The target, a nitroreductase family deazaflavin-dependent oxidoreductase from Chloroflexota: MAESIEGRLGAEPYAYLTTTGRRSGEPREIEIWFAAQGDTIYLLNGGGSKPAGAADWVRNLRALPAAIVRIGGERFTAVPRFIAGAGTEDRLARDLLFAKYQPGNAGDLVGWRETGYPVALDLRPA

The starting binder, a 114-residue nanobody: DVQLQESGGGLVQAGGSLRLSCAASGSISSFNIVGWWRQAPGKEREFVARIWKGDPPYLADSVKGRFTISIDSAENTLALQMNRLKPEDTAVYYCFAIRTSIYWGQGTQVTVSS

In silico complex, binder last:
């Protein structure tokens, strides 16, 4: 039985998410924080000064809900799930991301954890 | 070096049907995700339908019950059957395929007249 993405790649500092530009059709890769649970990763869409759910990578995923994710040199096909608020998976995603990145971060990430909106990506090997 | 080629577009009256096909230079079943998106003039791209290998087809709400996506392994094509077409379905339709990269074709025009 193959080891999960969580077990194999969960400690990697970044994922590289490639979405398709909703206007241009061009691939758009971003470096992004992630937390893994099994073969799912969670991202947090805060959008900086933009409303939650308004970040370009989220909008691209809504327009074409399929992506490529690269972690530690490995590539995965990815399908998004937009997590409904106020539930178990919503809380889990926020807590996993906070636990992973707060210890090494100079600033306080509580605001980011509580004001962002998580997006799940289900991954399969490419 | 993956080549995708759409065909089957054209002009059709509202209520009519069209069948789009997408041929791949390699095996269509080798891709993890295959699907269709569309783009109307002056608008952003809109998801239509996809197949993630091993899963049931997934379709956008705007086309559920009218469109069907399938893989024809014998013909090595991805198909989109479009029934009960509406003027709002007028767009260029692109197939896409995903393995290690995301690929798409040149598109085929579908025009639905009222």
């Amino acid at each position: 039985m193959a080891e999960s993405i969580e077990g194999r790649l969960g400690a990697e500092p970044y994922a590289y998410l490639t979405t398709t530009g909703r206007r241009s059709g061009e691939p758009r890769e971003i470096e992004i924080w992630f937390a893994a649970q099994g073969d799912t990763i969670y991202l947090l869409n805060g959008g900086g000064s933009k409303p939650a759910g308004a970040a370009d990578w989220v909008r691209n995923l809504r327009a074409l809900p399929a992506a490529i994710v690269r972690i530690g040199g490995e590539r995965f096909t990815a399908v998004p799930r937009f997590i409904a608020g106020a539930g178990t998976e919503d809380r889990l995603a926020r807590d996993l991301l906070f636990a992973k990145y707060q210890p090494g971060n100079a600033g306080d990430l509580v605001g980011w954890r509580e004001t962002g909106y998580p997006v799940a990506l289900d991954l399969r090997p490419a | 070096d993956v080549q995708l080629q759409e065909s089957g577009g054209g002009l059709v009256q509202a209520g009519g049907s069209l069948r789009l096909s997408c041929a791949a230079s390699g095996s269509i079943s080798s891709f993890n995700i295959v699907g269709w998106w569309r783009q109307a003039p002056g608008k952003e791209r809109e998801f239509v339908a996809r197949i993630w290998k091993g899963d049931p087809p997934y379709l956008a709400d705007s086309v559920k019950g009218r469109f069907t996506i399938s893989i024809d392994s014998a013909e090595n094509t991805l198909a989109l059957q479009m029934n009960r077409l509406k003027p709002e379905d007028t767009a260029v339709y692109y197939c896409f395929a995903i393995r290690t990269s995301i690929y798409w074709g040149q598109g085929t025009q579908v025009t639905v007249s009222s």

The site ran across several target strands and loops, taking in a basic loop at Arg22 and Arg23, a nonpolar stretch from Leu64 to Ile68, and a surface joining Thr77 and Val79 to the tail around Arg124. At the start, the nanobody's framework met the basic loop and shared the nonpolar stretch mainly with CDR3, while CDR1 and CDR2 reached toward the tail.

All structures and binding outcomes here are computer predictions, not measurements. Each round mutated the best binder so far, the incumbent. Residues are numbered sequentially along each chain, without an antibody numbering scheme.

## Round 1: Positions 96 and 101

Phe96→Tyr/Ser101→Asn changed two CDR3 residues, one resting on the target's Leu64 and the other grazing its Ile68. Relative to the starting design, predicted binding deteriorated.

Tyr96 still met target Leu64, but the binder's Ile33 left target Ala66, and its Arg50 lost a hydrogen bond to the target backbone. The added hydroxyl may have suited this nonpolar spot poorly.

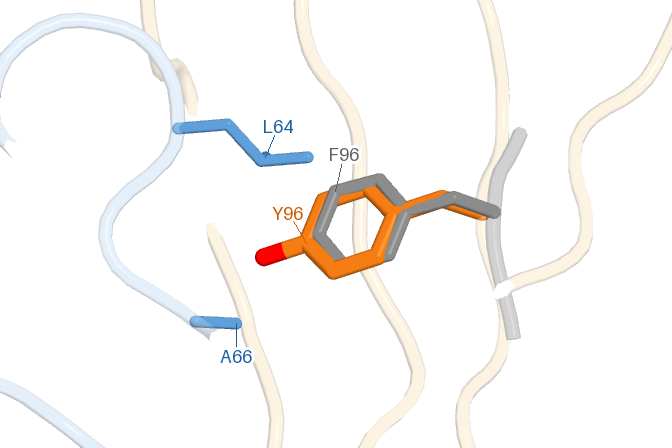
Phe96→Tyr near Leu64 and Ala66, with the old side chain in gray, the new one in orange and target residues in blue. Only one of the repeated predictions is pictured each time, with dashes for its possible hydrogen bonds; the text counts only contacts that most of the models share.

## Round 2: Two isoleucines in CDR3

Ile98→Met/Ile102→Met replaced two residues that both touched the target's Ile68, with Ile98 also on its Ala66. Predicted affinity stood above that of the incumbent, and both mutations were carried forward.

Met98 kept target Ala66, while Met102 spread across target Thr18, Thr19, Ala67 and Ile68. Methionine is longer and more flexible than isoleucine, which probably let position 102 span two strands.

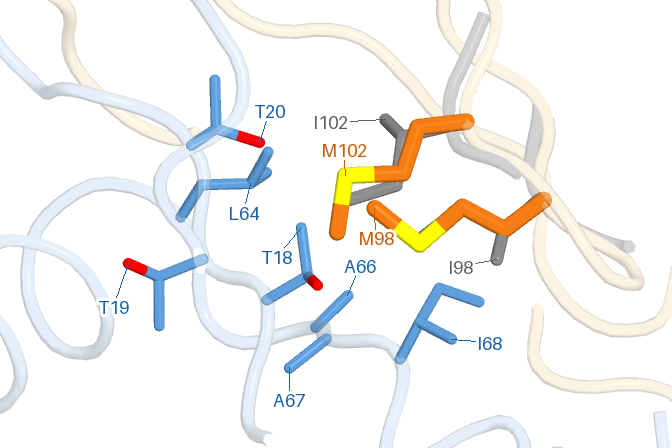
Ile98→Met/Ile102→Met among target Thr18, Thr19, Ala66, Ala67 and Ile68.

## Round 3: Charge in CDR3

In Arg99→Ser/Thr100→Glu, the arginine had only brushed target Ile68, Thr77 and Ala126, and the threonine had leaned on that same alanine. The pair made for a better predicted binder and was kept.

Ser99 remained peripheral, while Glu100 added contact with target Arg75. Removing a positive charge and adding a negative one near that arginine plausibly helped, although no salt bridge appeared.

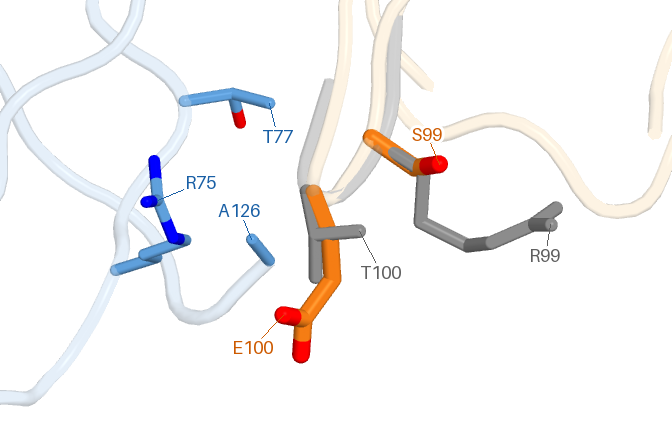
Arg99→Ser/Thr100→Glu beside target Arg75, Thr77 and Ala126.

## Round 4: Branched side chains

Met98→Ile/Met102→Leu exchanged the methionines, which together covered target Thr18, Thr19 and Ala66 through Ile68. The variant's engagement with the target was predicted to fade.

Ile98 touched target Ala66 and Ile68, and Leu102 reached only Thr18 and Ile68 there. Branched side chains seemed less able to follow this surface.

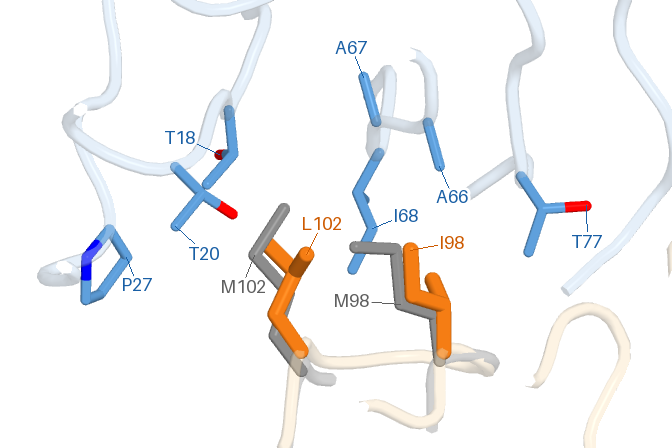
Met98→Ile/Met102→Leu with target Thr18, Ala66, Ala67 and Ile68.

## Round 5: Across the three loops

Asn32→Phe/Arg50→Lys/Ser99→Thr/Met102→Gly altered every CDR. Asn32 had hydrogen-bonded to target Thr77 and the Pro125 backbone, and Arg50 to the target's Pro65 backbone. Ser99 sat at the rim, and Met102 spanned two strands. Compared with the incumbent, computed binding deteriorated sharply.

No reliable bound arrangement emerged, so the new contacts are unknown. Losing a polar anchor and the entire methionine side chain together may have been too much.

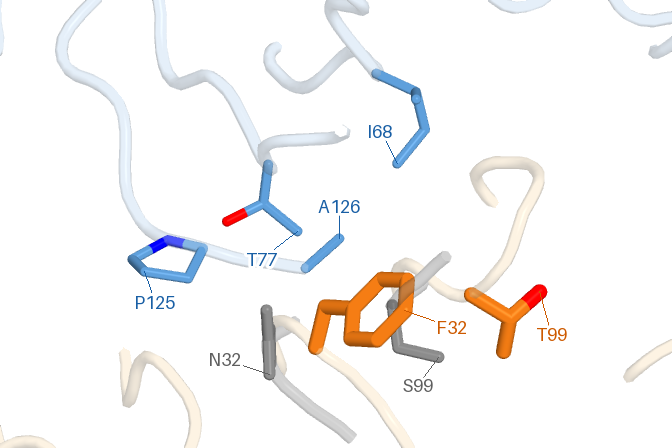
The Asn32→Phe and Ser99→Thr mutations, with target Ile68, Thr77, Pro125 and Ala126.

## Round 6: Positions 32 and 99

Asn32→Thr/Ser99→Phe replaced the asparagine linking target Thr77 and Pro125, along with the lightly engaged serine. Modelled affinity stood far below the incumbent's.

Thr32 touched target Thr77 but made neither of the old hydrogen bonds, and the large Phe99 ring found little to rest on. The binder apparently gave up polar contacts for bulk it could not use.

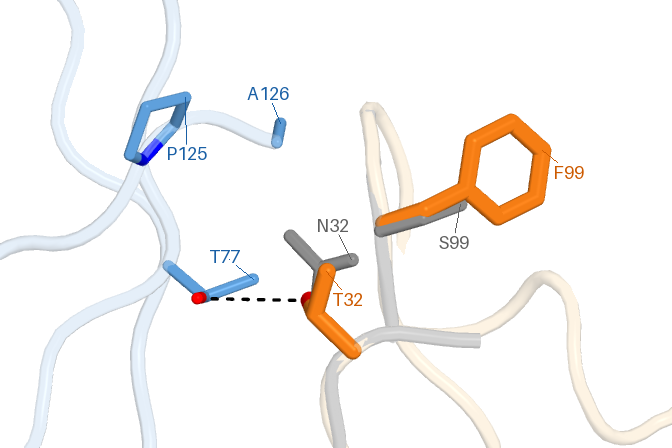
Asn32→Thr/Ser99→Phe near target Thr77, Pro125 and Ala126.

## Round 7: Positions 33 and 96

Before Ile33→Leu/Phe96→Thr, the isoleucine lay against target Ala66 and Thr77, and the phenylalanine against target Leu64. The mutations made for a worse predicted binder.

Leu33 retained only the alanine contact, Thr96 had no lasting partner, and the binder's Asn32 lost its hydrogen bond to target Thr77. Threonine was probably too short to stand in for the ring.

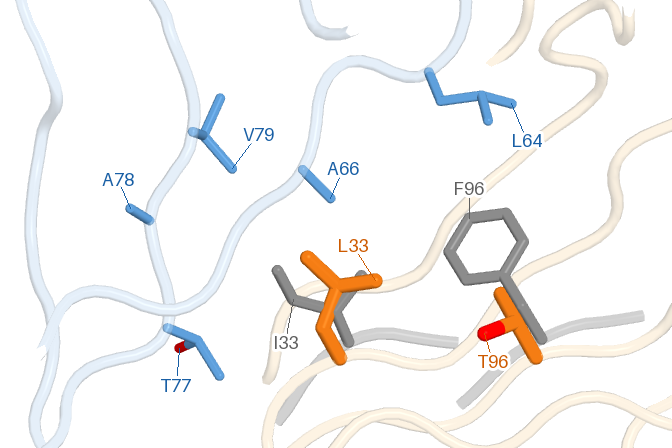
Ile33→Leu/Phe96→Thr alongside target Leu64, Ala66 and Thr77.

## Round 8: Four polar residues

Asn32→Trp/Asp55→Leu/Ser99→Asp/Ser101→Asn changed the asparagine bonded to target Thr77, the aspartate salt-bridged to target Arg124, and two serines at the rim. Engagement was predicted to fade severely.

The variant could not be placed on the target with confidence. Leucine cannot form a salt bridge, and tryptophan may have crowded position 32, but the individual effects could not be separated.

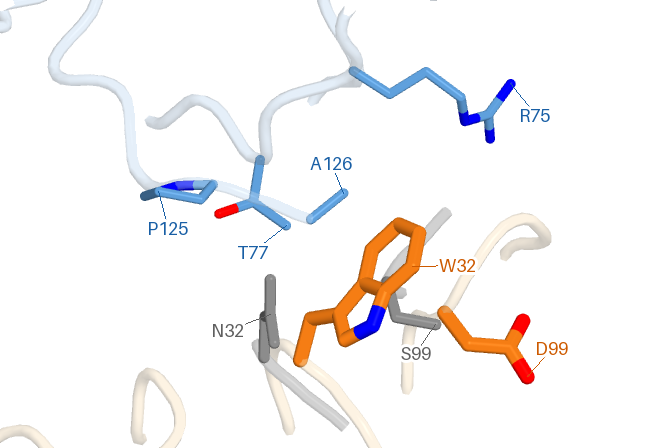
The Asn32→Trp and Ser99→Asp mutations, with target Arg75, Thr77, Pro125 and Ala126.

## Round 9: Positions 99 and 102

Ser99→Arg/Met102→Leu restored the original arginine at the rim and replaced the methionine lying over target Thr18, Thr19, Ala67 and Ile68. Relative to the incumbent, predicted binding weakened.

Leu102 touched only target Thr20, and Arg99 gained no firm contact. The binder's Asn32 and Trp52 both lost hydrogen bonds to target Thr77. As in round 4, leucine's smaller footprint may have contributed.

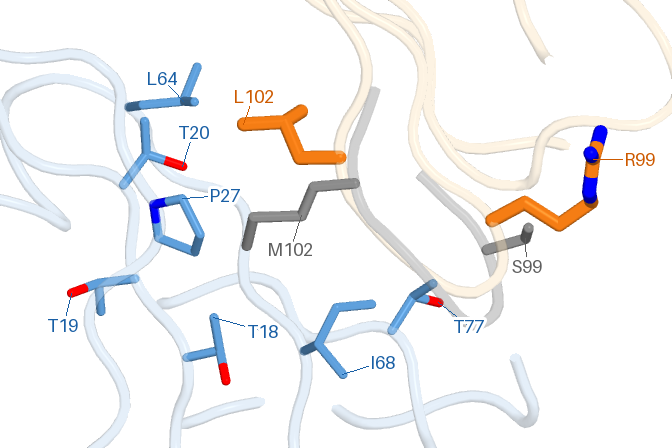
Ser99→Arg/Met102→Leu near target Thr18, Thr19, Thr20, Ile68 and Thr77.

## Round 10: CDR1 and CDR2 together

Phe31→Leu/Asn32→Ser/Arg50→Tyr/Tyr58→Arg included two residues with no steady partner, Phe31 and Tyr58. Asn32 had held target Thr77 and the tail, while Arg50 met target Val79 and the Pro65 backbone. Predicted affinity rose above the incumbent's, and all four mutations were adopted.

Ser32 let go of the tail but kept the hydrogen bond to target Thr77. Tyr50 preserved both of the arginine's interactions and also lay against target Pro65, as did Arg58. Aromatic rings pair well with proline, so fuller coverage of Pro65 is a plausible explanation, though no mutation was tested alone.

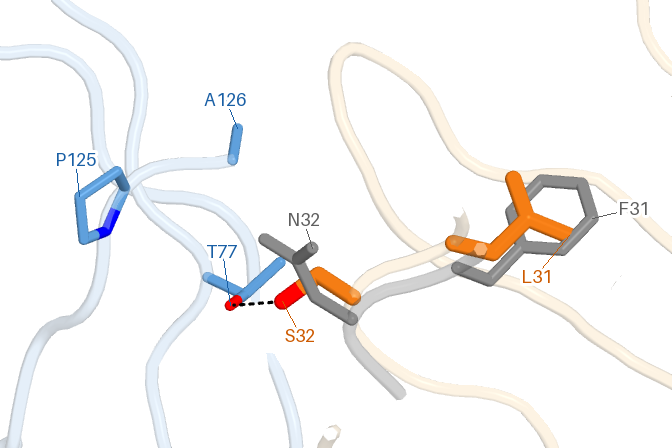
Phe31→Leu and Asn32→Ser, shown with target Thr77, Pro125 and Ala126.

## Round 11: Positions 33 and 52

Ile33→Asn/Trp52→Thr replaced two neighbors of target Thr77. The tryptophan had hydrogen-bonded to it while covering target Ala78, Val79, Asp122 and Arg124. This made for a far worse predicted binder.

No trustworthy complex was obtained. Two small polar residues presumably could not replace so much nonpolar surface.

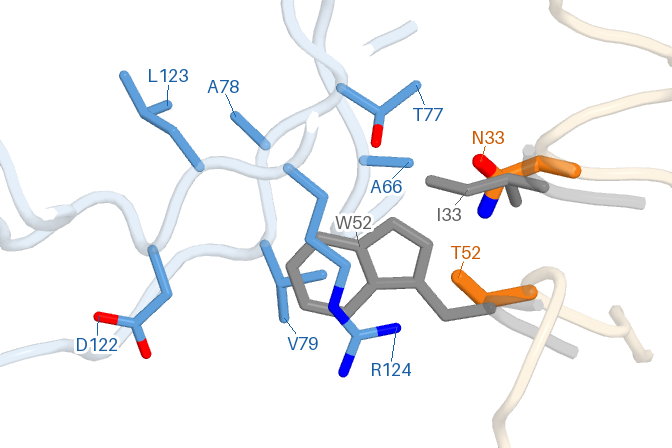
Ile33→Asn/Trp52→Thr with target Thr77, Ala78, Val79, Asp122 and Arg124.

## Round 12: Charge in CDR2

Tyr50→Arg/Trp52→Arg/Asp55→Ser/Arg58→Lys changed both CDR2 contacts with target Pro65, the broadly packed tryptophan, and the salt bridge to target Arg124. Against the incumbent, modelled binding deteriorated greatly.

Neither Arg50 nor Lys58 packed against the proline, and Ser55 offered target Arg124 only a hydrogen bond. Arg52 made new backbone hydrogen bonds but brought its positive charge close to that same arginine. Repulsion and lost packing likely outweighed the added bonds.

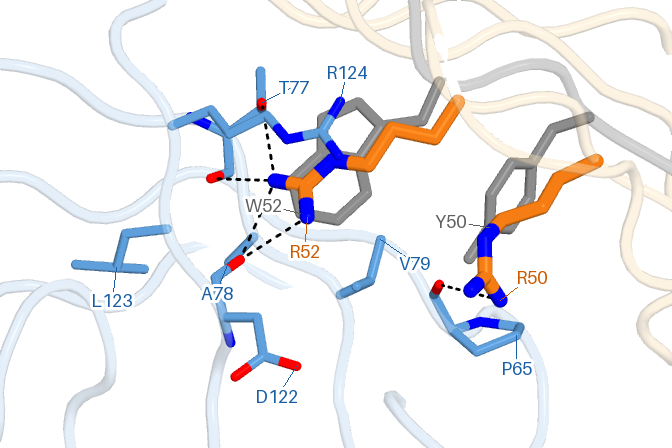
Tyr50→Arg and Trp52→Arg among target Pro65, Thr77, Val79, Asp122 and Arg124.

## Round 13: The ring at position 50

Tyr50→Trp/Ser99→Asn enlarged the ring lying on target Pro65 and Val79 and swapped the rim serine. Computed affinity stood below the incumbent's.

Trp50 touched both target residues but lacked the hydrogen bond to the proline's backbone, and the binder's Arg58 slipped off that proline. Asn99 stayed peripheral. Tyrosine's combination of a ring and a well-placed hydroxyl seemed to matter more than size.

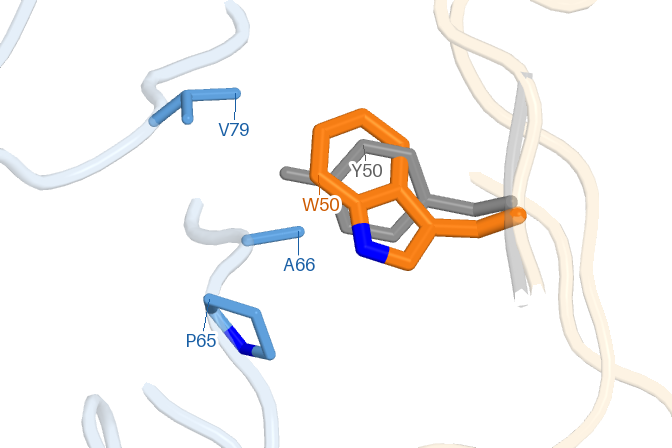
Tyr50→Trp beside target Pro65, Ala66 and Val79.

## Round 14: Two serines

Ser32→Asn/Ser99→Lys replaced one serine bonded to target Thr77 and another that only skimmed the surface. The result was a worse predicted binder.

Asn32 regained its hydrogen bond to the target's Pro125 backbone, and both new residues touched target Ala126. Meanwhile, the binder's Met98 lost target Ile68 and its Met102 lost target Pro27. Contacts with the tail may be worth less than that CDR3 packing.

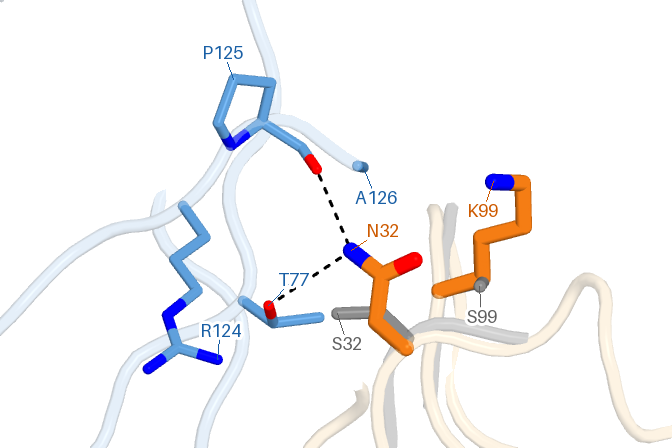
Ser32→Asn/Ser99→Lys near target Thr77, Arg124, Pro125 and Ala126.

## Round 15: Positions 52 and 99

Trp52→Gln/Ser99→Trp removed the tryptophan spanning target Thr77 to Val79, Asp122 and Arg124, and put one at the rim. Engagement was expected to fade steeply.

Gln52 kept only target Val79 and Arg124, Trp99 hardly met the target, and the binder's Tyr50 lost its backbone hydrogen bond. A large ring apparently helped only where the target offered a surface for it.

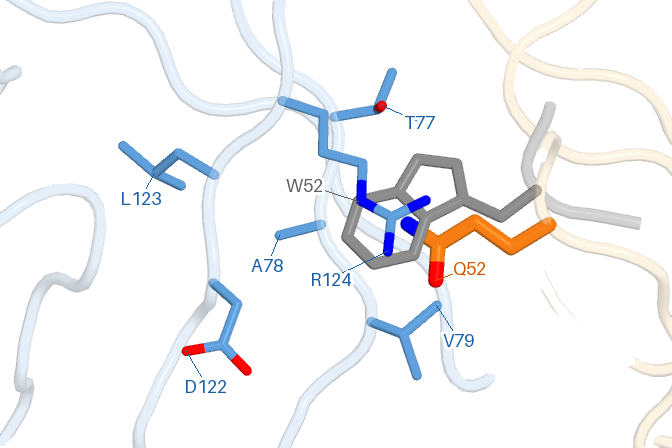
Trp52→Gln against target Thr77, Ala78, Val79, Asp122 and Arg124.

## Round 16: CDR1 and CDR3 together

Ser32→Lys/Ile33→Thr/Phe96→Met/Ser99→Thr altered both CDR1 contacts with target Thr77, the ring on target Leu64, and the rim serine. Relative to the incumbent, predicted binding fell sharply.

The complex was too uncertain to read contacts from. As in rounds 5 and 8, a large residue at position 32 may have been hard to accommodate, but each time it came with other mutations.

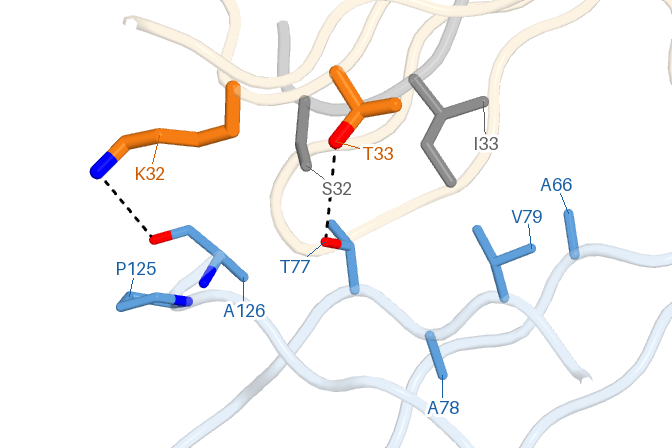
The Ser32→Lys and Ile33→Thr mutations, with target Ala66, Thr77, Val79 and Pro125.

## Round 17: Two amides

Asp55→Asn/Ser99→Asn neutralized the partner of target Arg124 and changed the serine grazing target Thr77 and Ala126. Predicted affinity came in below the incumbent's.

Asn55 still hydrogen-bonded to the arginine, but the salt bridge was gone, and Asn99 added nothing firm. Because asparagine closely matches aspartate in shape, the lost charge is a reasonable suspect.

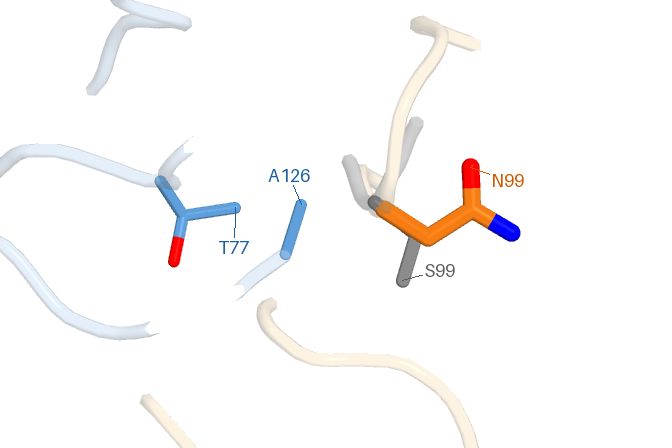
Ser99→Asn next to target Thr77 and Ala126.

## Round 18: An acid and a base

Asp55→Glu/Ser99→Arg lengthened the acid paired with target Arg124 and returned arginine to the rim. This made for a weaker binder in the prediction.

Glu55 kept the salt bridge and Arg99 remained marginal, while the binder's Met102 lost target Pro27. The contacts do not clearly explain the result.

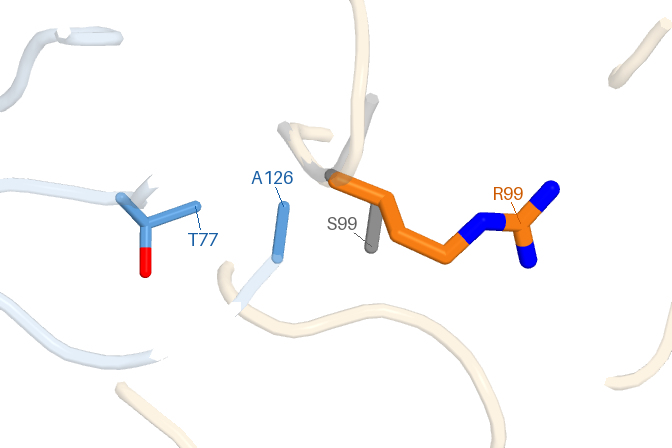
Ser99→Arg next to target Thr77 and Ala126.

## Round 19: Positions 50 and 55

Tyr50→Lys/Asp55→Tyr replaced the ring on target Pro65 and Val79 and the acid facing target Arg124. Modelled engagement faded dramatically.

Lys50 kept the backbone hydrogen bond, but neither it nor the binder's Arg58 packed against the proline. Tyr55 touched and hydrogen-bonded to target Arg124 without balancing its charge. As in round 12, hydrogen bonds seemed a poor substitute for proline packing and a salt bridge.

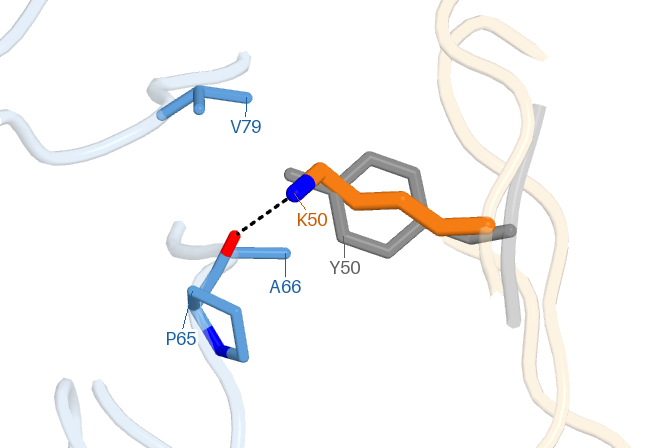
Tyr50→Lys beside target Pro65, Ala66 and Val79.

## The final design and what the target wants

The best design was the incumbent from round 10: DVQLQESGGGLVQAGGSLRLSCAASGSISSLSIVGWWRQAPGKEREFVAYIWKGDPPRLADSVKGRFTISIDSAENTLALQMNRLKPEDTAVYYCFAMSESMYWGQGTQVTVSS

It carried Phe31→Leu/Asn32→Ser/Arg50→Tyr/Tyr58→Arg on top of Ile98→Met/Ile102→Met and Arg99→Ser/Thr100→Glu. Its predicted binding was far better than the starting design's, and its interface was modelled with confidence.

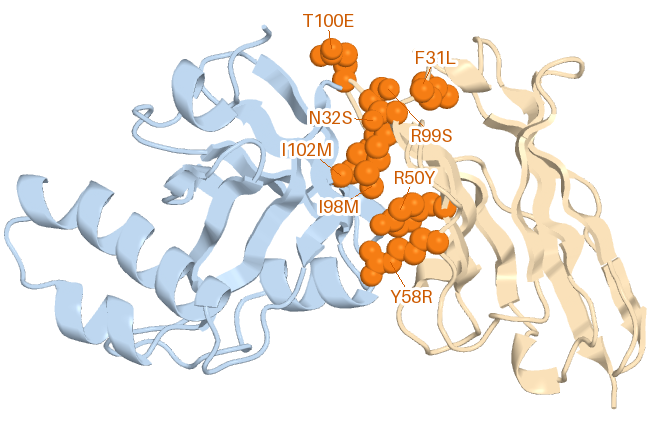
The whole final complex, with the target in pale blue, the binder in pale orange and side chains that differ from the start as orange spheres.

Because mutations always came in groups, preferences at single positions remain inferences. In CDR2, the predictions favor tyrosine at 50 to cover target Pro65 and bond to its backbone, with Arg58 alongside. They also favor tryptophan at 52 across the target's Val79 surface, and aspartate at 55 opposite its Arg124.

Along the target's Leu64 to Ile68 stretch and the neighboring Thr18 strand, they favor nonpolar side chains: phenylalanine at binder position 96 and flexible methionines at 98 and 102. Target Thr77 appears best served by a small hydrogen-bonding residue at binder position 32, serine or asparagine, with isoleucine at 33. At the rim, the binder's Ser99 and Glu100 were the preferred pair.

The framework was never mutated, so its alternatives are untested. Its Glu44 formed salt bridges with target Arg22 and Arg23, its Arg45 and Phe47 made backbone hydrogen bonds, and its Trp37, Phe47 and Trp104 supplied aromatic packing.

The predictions argue against bulky residues at binder position 32, smaller or positively charged ones at 52, a neutral one at 55, and leucine or glycine at 102. They also give no reason to add bulk or positive charge at 99, where even the largest side chains found little to hold.